# Side-chain replacements in a minibinder for a Flavobacterium lipocalin

The starting design is a 73-residue minibinder with five strands and one helix, modelled against a lipocalin family protein from Flavobacterium.

Target sequence: MKKFSMMLVAFVTLGLSSCSSDDDSSSNTTASIVGKWEYLQEGEIVNGIETLTPYNHTTGCSKDYIEFKTNATFEDVWYDNTATGCVSDIDSGTWTQNGTAITSSYSGQTPQTGEILIINETSLKIKQVDTSEGVTKTYVTLFKRI

Starting binder sequence: ARIEYRDGNGRVYVEFDDGFEARAIFDPDSGRYKIDLSYRDRDTGYEFRRSYNDIPYWVYRMIMRRVIKAYEQ

Modelled complex:
């Protein structure tokens, strides 16, 4: 069993007064999905509990990402480390958006509608549901803008 | 190391040096995918098996990515 230990010294920097009213004046939820988004965390929601783990990028290669383009296409890019070095696995398709619903399909494949849970200038979190095997499977991916 | 096979029936077979296998089958009539995962630890005898029998491409792609990433060198 491997544990990702993030025992930061955060408690040494405490002594904060209270929560500030508007301390993180983060961008509103109208930020655009267009751009490149690096995979950061992925996981599932089971019985209302979300469990995310760090995304497993290929060591020694570029980081995986998805790019949504203004021409309503996307590219989903993985990197693999082969005997001859890093190669990319790129698949593409189309997307549309209606509010928090994003509908996408890889070329020649059935469309899928996901839900945007978080979007701002730095973060994108998407929930996707599959019911194809008689049970509901709910997947969540967290990205950061690059 | 990863070994990948493709045959004329649209099957993709991926085998890892540690005995992990992933077999993927595409059904062109339904547009659906099947994945069979198996792993056996020679030292402990631990065995893992999981099947995805009727999944769309976006699920198939996500699962195969996770498999490849977990065992890639």
């Amino acid at each position: 069993m491997k544990k990702f230990s993030m025992m930061l010294v955060a408690f040494v920097t405490l002594g904060l007064s209270s929560c500030s009213s508007d301390d993180d004046s983060s961008s509103n939820t109208t930020a655009s999905i267009v751009g490149k988004w690096e995979y950061l965390q992925e996981g599932e929601i089971v019985n209302g509990i979300e469990t995310l783990t760090p995304y497993n990028h290929t060591t020694g290669c570029s980081k995986d990402y998805i790019e949504f383009k203004t021409n309503a296409t996307f590219e989903d890019v993985w990197y693999d480390n082969t005997a001859t070095g890093c190669v990319s696995d790129i698949d593409s398709g189309t997307w549309t958006q209606n509010g928090t619903a994003i509908t996408s399909s890889y070329s020649g494949q059935t469309p899928q509608t996901g839900e945007i849970l978080i979007i701002n200038e730095t973060s994108l979190k998407i929930k996707q549901v599959d019911t194809s095997e008689g049970v509901t499977k709910t997947y969540v991916t967290l990205f950061k803008r690059i | 190391a990863r070994i990948e096979y493709r045959d004329g029936n649209g099957r993709v077979y991926v085998e890892f040096d540690d005995g992990f296998e992933a077999r993927a089958i595409f059904d062109p009539d339904s547009g659906r995918y099947k994945i069979d995962l198996s792993y056996r630890d020679r030292d402990t005898g631990y065995e893992f098996r999981r099947s995805y029998n009727d999944i769309p491409y976006w699920v198939y792609r996500m699962i195969m990515r996770r498999v490849i990433k977990a065992y890639e060198q």

The binder's helix lies across the target's strands. Near its beginning, Tyr57 and Trp58 rest against target Tyr106 and nearby residues. Further along, Arg61, Arg65, Arg66 and Lys69 form salt bridges with acidic target side chains. From the binder's strands, Arg2 pairs with target Asp80 and Tyr33 hydrogen-bonds to target Gln109.

All structures and binding effects described here are computed, and only experiments could confirm them.

## 1. Ala22 to Ile

Replacing Ala22 with Ile in the binder's third strand is predicted to be beneficial. Neither side chain makes lasting contact with the target, so the interface offers no explanation. Isoleucine favors strands and may support the fold. Ile22 is carried forward.

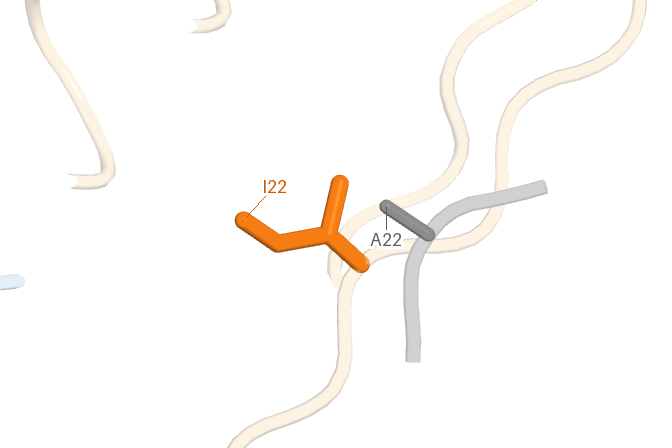
Ala22 to Ile, with the old side chain gray and the new one orange; target residues, blue in these close-ups, are too distant to appear. Throughout, dashed lines are the polar contacts of just the one model drawn; only those that persist from model to model count as bonds in the text.

## 2. Ser51 to Asp and Tyr52 to Lys

Changing Ser51 to Asp and Tyr52 to Lys in the fifth strand gives a large predicted loss, and both are discarded. The original residues graze target Glu133. In the variant the binder sits differently, with Asp51 out of contact and Lys52 just reaching target Phe11. Two new charges may disturb this strand, although their effects cannot be separated.

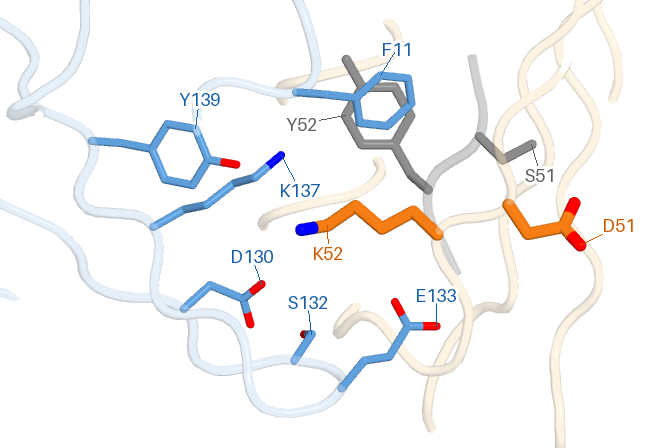
Ser51 to Asp and Tyr52 to Lys, with target Phe11, Glu133 and Lys137.

## 3. Tyr52 to Phe and Ala70 to Gln

Tyr52 to Phe, together with Ala70 to Gln in the helix, is predicted to be neutral. Phe52 settles against target Phe11. Gln70 lies against target Ala10 and hydrogen-bonds to target Asn56, which alanine only brushes. These added contacts bring no net advantage, and the pair is not kept.

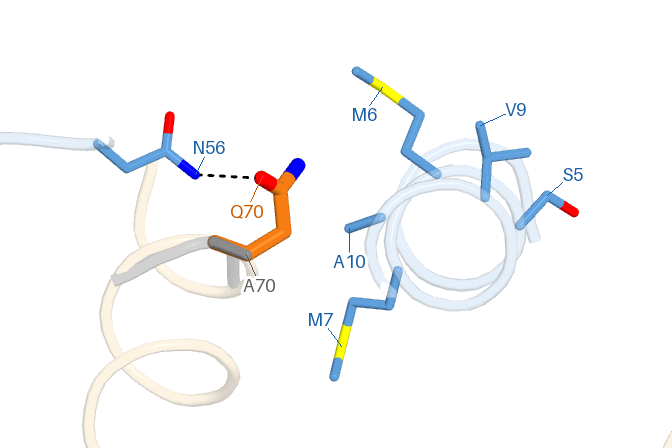
Ala70 to Gln, with target Met6, Met7, Ala10 and Asn56.

## 4. Tyr71 to Met

A variant replacing Tyr71 with Met, near the end of the helix, ranks level with the best design so far. Either side chain makes only glancing contact with target Lys3, suggesting that the aromatic ring contributes little. The design retains Tyr71.

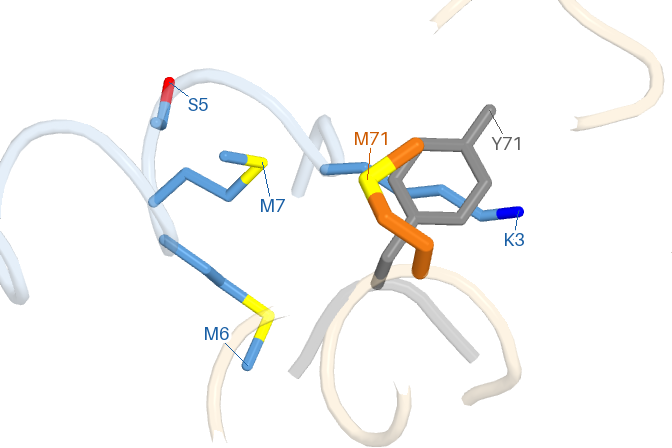
Tyr71 to Met, with target Lys3, Met6 and Met7.

## 5. Asp18 to Trp and Arg50 to Val

With Asp18 changed to Trp in a loop and Arg50 to Val in the fifth strand, the design ranks far lower. Beforehand, Asp18 skims target Lys3 and Arg50 lies near the similarly charged target Lys137. The variant cannot be placed reliably on the target, so its contacts cannot explain the loss. Neither replacement is kept.

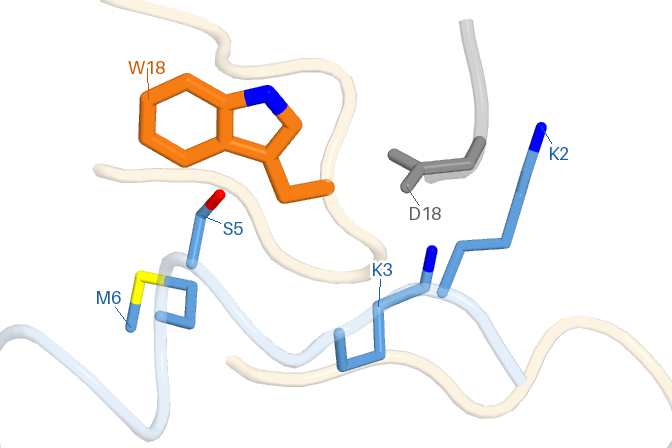
Asp18 to Trp, with the variant laid onto the earlier design's pose beside target Lys2, Lys3 and Met6.

## 6. Asp54 to Glu

Lengthening Asp54 to Glu in the fifth strand leaves the prediction essentially unchanged. The backbone hydrogen bond to target Ser132 persists, as suits an interaction that does not need a particular side chain. Glu54 also leans on target Glu133, while binder Asn53 loses its backbone bond to that residue. Asp54 stays.

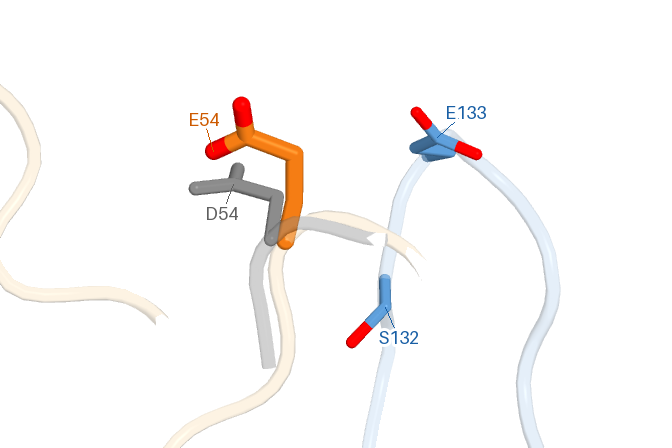
Asp54 to Glu, with target Ser132 and Glu133.

## 7. Tyr71 to Met and Glu72 to Asn

Combining Tyr71 to Met with Glu72 to Asn comes out ahead in the prediction. Glu72 places a negative charge beside target Asp80, whereas the uncharged Asn72 hydrogen-bonds to it. Met71 now nestles against target Lys3 and Met7, and binder Ile68 gains contact with target Trp78.

Since Met71 alone is neutral, the gain probably comes from Asn72 or from the two acting together. Both are carried forward.

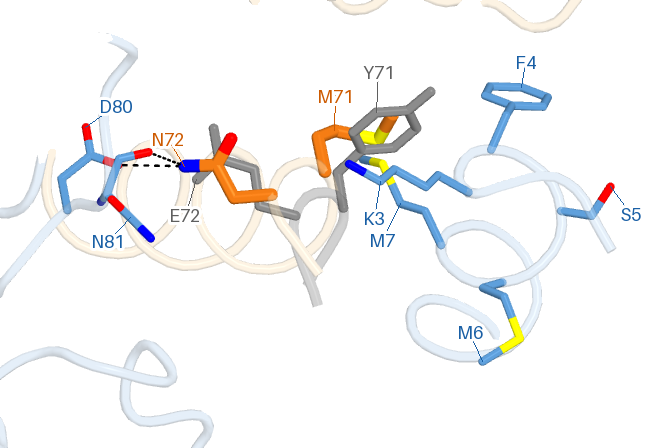
Tyr71 to Met and Glu72 to Asn, with target Lys3, Met7 and Asp80.

## 8. Leu37 to Ser and Asp54 to Glu

Leu37 to Ser in the fourth strand, paired with Asp54 to Glu, scores far below the best design so far and is dropped. Position 37 has no persistent target contact in either form, and the light touch of position 54 moves from target Ser132 to Glu133. The binder repositions, losing its Arg2 salt bridge.

Glu54 is neutral in variant 6, which casts suspicion on Ser37. A small polar residue may remove hydrophobic support between the binder's sheet and helix.

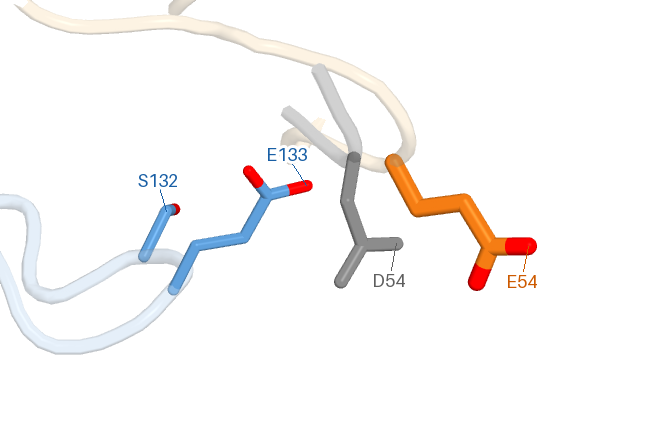
Asp54 to Glu, with target Ser132 and Glu133.

## 9. Phe20 to Tyr and Ile55 to Thr

Replacing Phe20 with Tyr and Ile55 with Thr, both in strands, is predicted to be strongly deleterious. Tyr20 keeps phenylalanine's contacts with target Phe4 and Met7 and adds Lys3. Thr55 only grazes target Glu133, against which isoleucine rests, and binder Tyr33 loses its hydrogen bond. Both replacements add a hydroxyl to a nonpolar site, and either could be costly. Neither is kept.

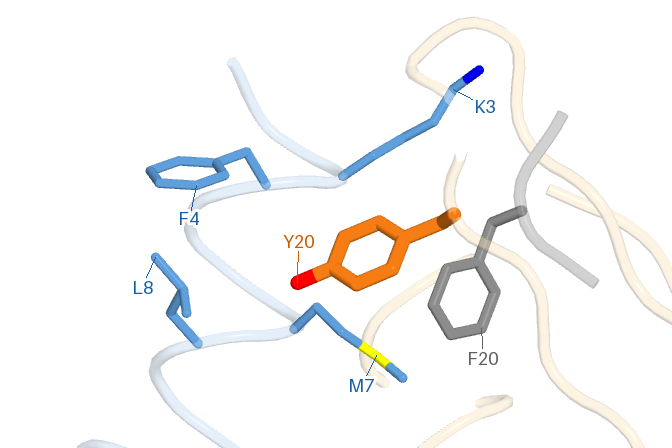
Phe20 to Tyr, with target Lys3, Phe4 and Met7.

## 10. Ala1 to Glu and Arg66 to Asp

The variant with Ala1 to Glu at the amino terminus and Arg66 to Asp in the helix ranks higher. Glu1 reaches target Ala83, where alanine has no stable contact. Asp66 gives up arginine's salt bridges to target Glu42 and Glu44 and puts a like charge near Glu42, which would ordinarily be unfavorable.

Elsewhere, binder Pro56, Arg61 and Gln73 gain contacts while Phe20 and Lys69 lose some. The contacts do not clearly explain the gain, and neither replacement can be credited alone. Both enter the best design so far.

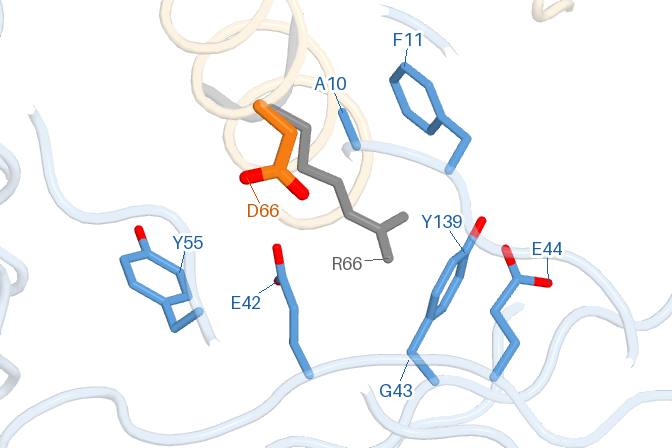
Arg66 to Asp, with target Glu42, Glu44 and Tyr55.

## 11. Arg32 to Phe

Exchanging Arg32 for Phe in the fourth strand comes out behind in the prediction. Arginine lightly touches target Asp130 and Ser132, while phenylalanine keeps no contact. A positive charge may suit this acidic neighborhood even without a salt bridge, though the evidence is thin. Arg32 is retained.

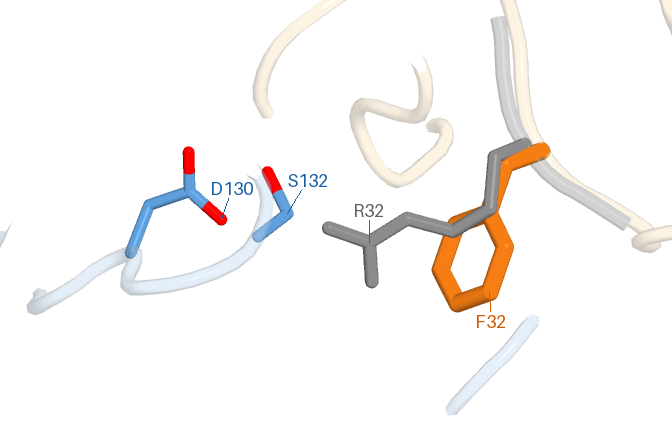
Arg32 to Phe, with target Asp130 and Ser132.

## 12. Gln73 to Asn

Shortening the terminal Gln73 to Asn is predicted to be neutral. Glutamine rests against target Met6, whereas asparagine hydrogen-bonds to target Asn56 and the backbone of Thr59. The chain end appears to tolerate either arrangement, and Gln73 remains.

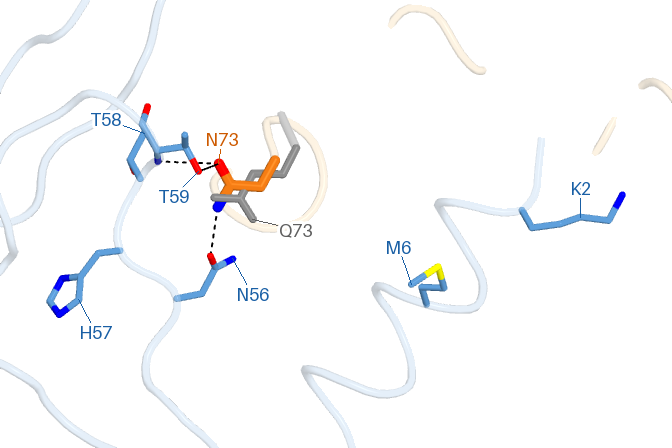
Gln73 to Asn, with target Met6, Asn56 and Thr59.

## 13. Phe20 to Tyr and Tyr46 to Val

Phe20 to Tyr, this time with Tyr46 to Val in the fifth strand, produces a large predicted loss. Position 20 trades target Met7 for Lys3, and the shorter Val46 loses tyrosine's contact with target Phe4. Weaker packing against the target's hydrophobic amino-terminal segment is a plausible cause. Tyr20 features in both this loss and variant 9, but never alone. Both replacements are discarded.

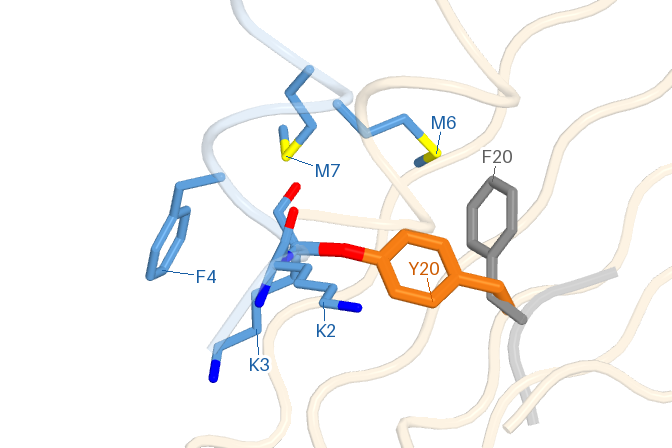
Phe20 to Tyr, with target Lys3, Phe4 and Met7.

## 14. Asp18 to Val and Tyr33 to His

The design ranks far lower when Asp18 becomes Val and Tyr33, in the fourth strand, becomes His. Position 18 stays clear of the target in both forms. His33 only brushes target Gln109, losing tyrosine's hydrogen bond. That could matter, but so could removing an aspartate that may shape the binder's loop, a change shared with variant 5. The pair is not kept.

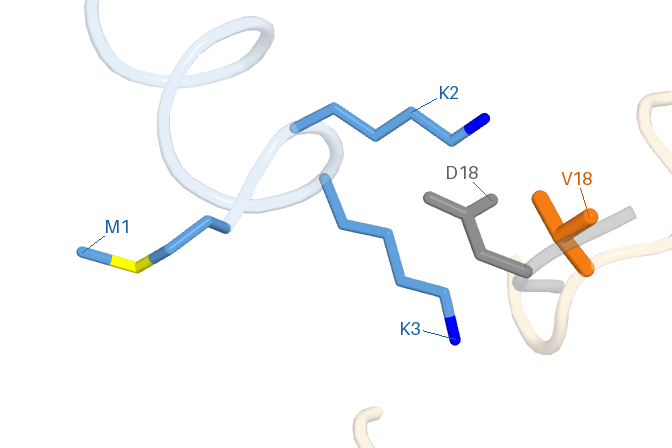
Asp18 to Val, with target Met1, Lys2 and Lys3.

## 15. Arg61 to Glu

Reversing the charge of helix residue Arg61 with Glu is strongly deleterious in the prediction. Arginine forms salt bridges with target Asp76 and Asp89, hydrogen-bonds to their backbones, and lies against target Asp91 and Tyr106. Glutamate loses these interactions and brings its negative charge close to Asp91. As a lone replacement, it gives good evidence that this acidic cluster favors a positive partner. Arg61 stays.

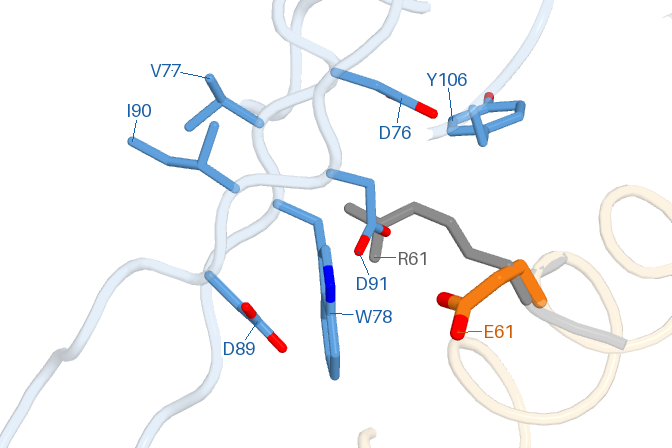
Arg61 to Glu, with target Asp76, Asp89, Asp91 and Tyr106.

## 16. Arg65 to His and Asp66 to Val

Replacing the helix neighbors Arg65 with His and Asp66 with Val scores far below the best design so far. His65 still meets target Tyr55 and Trp78 and hydrogen-bonds to target Asp64, but arginine's salt bridge to target Glu42 is gone. Val66 removes a like charge near Glu42 and makes only faint contacts. The missing bridge may be responsible, as may valine's poor fit in helices. Neither is carried forward.

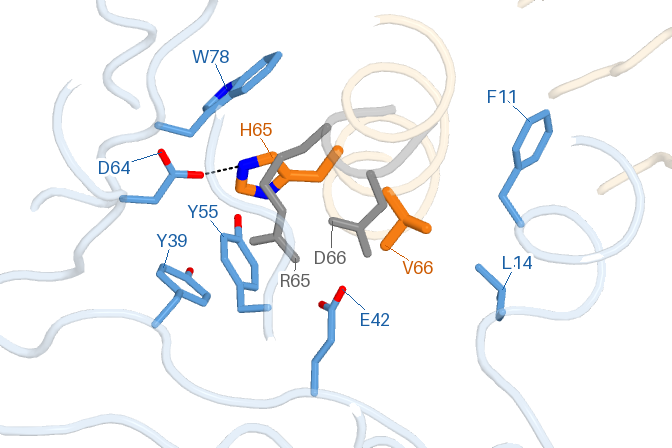
Arg65 to His and Asp66 to Val, with target Glu42, Tyr55, Asp64 and Trp78.

## 17. Arg2 to Trp and Tyr33 to Leu

Arg2 to Trp in the first strand, combined with Tyr33 to Leu, brings a large predicted loss and is set aside. The salt bridge to target Asp80 and the hydrogen bond to target Gln109 both disappear, and neither hydrophobic newcomer finds a lasting target contact. Both polar links may matter, but their shares are unresolved.

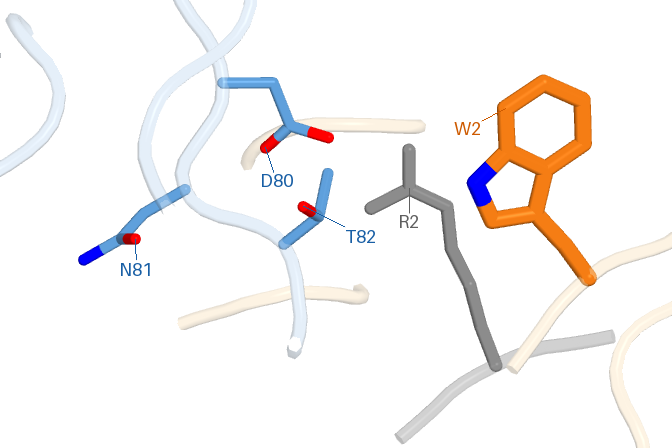
Arg2 to Trp, with target Asp80, Asn81 and Thr82.

## 18. Arg32 to Lys and Lys69 to Phe

A variant carrying Arg32 to Lys and, in the helix, Lys69 to Phe comes out far behind in the prediction. Lys32 loses arginine's slight contacts. Lys69 forms a salt bridge with target Asp64 and hydrogen-bonds to target Thr58 and the Asn56 backbone, whereas Phe69 merely rests against Asn56. The binder moves, and Arg2 and Arg61 lose interactions too. Losing the lysine's polar network is the likelier cause, though position 32 is also sensitive. Neither replacement is kept.

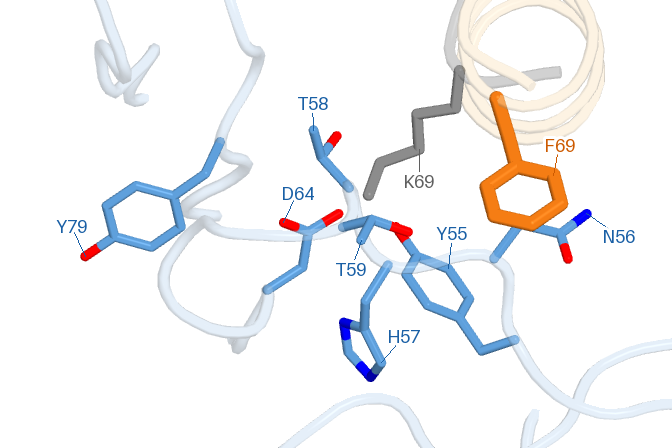
Lys69 to Phe, with target Asn56, Thr58 and Asp64.

## The resulting design and what the target favors

The best design overall is variant 10, which carries Ala1 to Glu, Ala22 to Ile, Arg66 to Asp, Tyr71 to Met and Glu72 to Asn. It ranks far higher than the starting design, and its interface is predicted with confidence.

Final binder sequence: ERIEYRDGNGRVYVEFDDGFEIRAIFDPDSGRYKIDLSYRDRDTGYEFRRSYNDIPYWVYRMIMRDVIKAMNQ

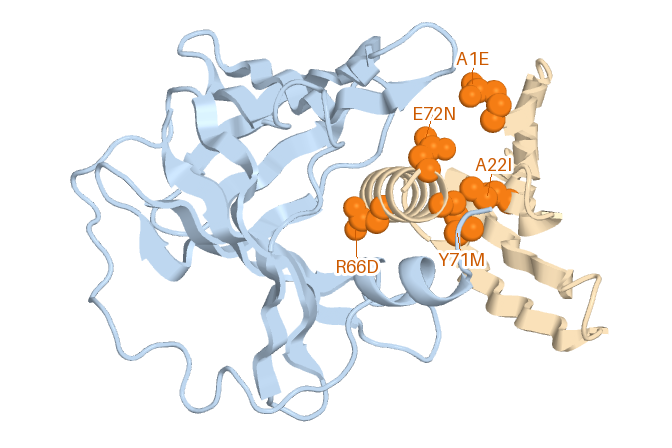
The final complex, with the target pale blue, the binder pale orange and side chains that differ from the start as orange spheres.

The predictions favor long, positive side chains facing the target's acidic residues. The clearest case is binder Arg61, at target Asp76 and Asp89. Paired replacements also support Arg65 at target Glu42, Lys69 at target Asp64 and Arg2 at target Asp80. Beside Asp80, position 72 appears to favor an uncharged hydrogen-bonding residue such as Asn. Charge matching has limits, however, since Asp66 is accommodated near target Glu42.

Aromatic and nonpolar residues carry much of the remaining modelled interface. Binder Tyr57 and Trp58, never varied here, cover the region from target Tyr106 to Tyr139, and Tyr33 bonds to target Gln109. Binder Phe20, Leu37, Tyr46, Phe48 and Met71 meet target Phe4 or Met7. That segment resembles a signal peptide and may be absent from the mature protein, so these contacts deserve caution.

The predictions argue against an acid at position 61 and against Phe in place of Arg32. Less certainly, they disfavor shorter or hydrophobic substitutes for Arg2, Arg65 and Lys69, more polar residues at positions 20, 37 and 55, and the loss of Asp18, Tyr33 or Tyr46. Binder positions with little target contact also count, as the predicted gain from Ile22 shows.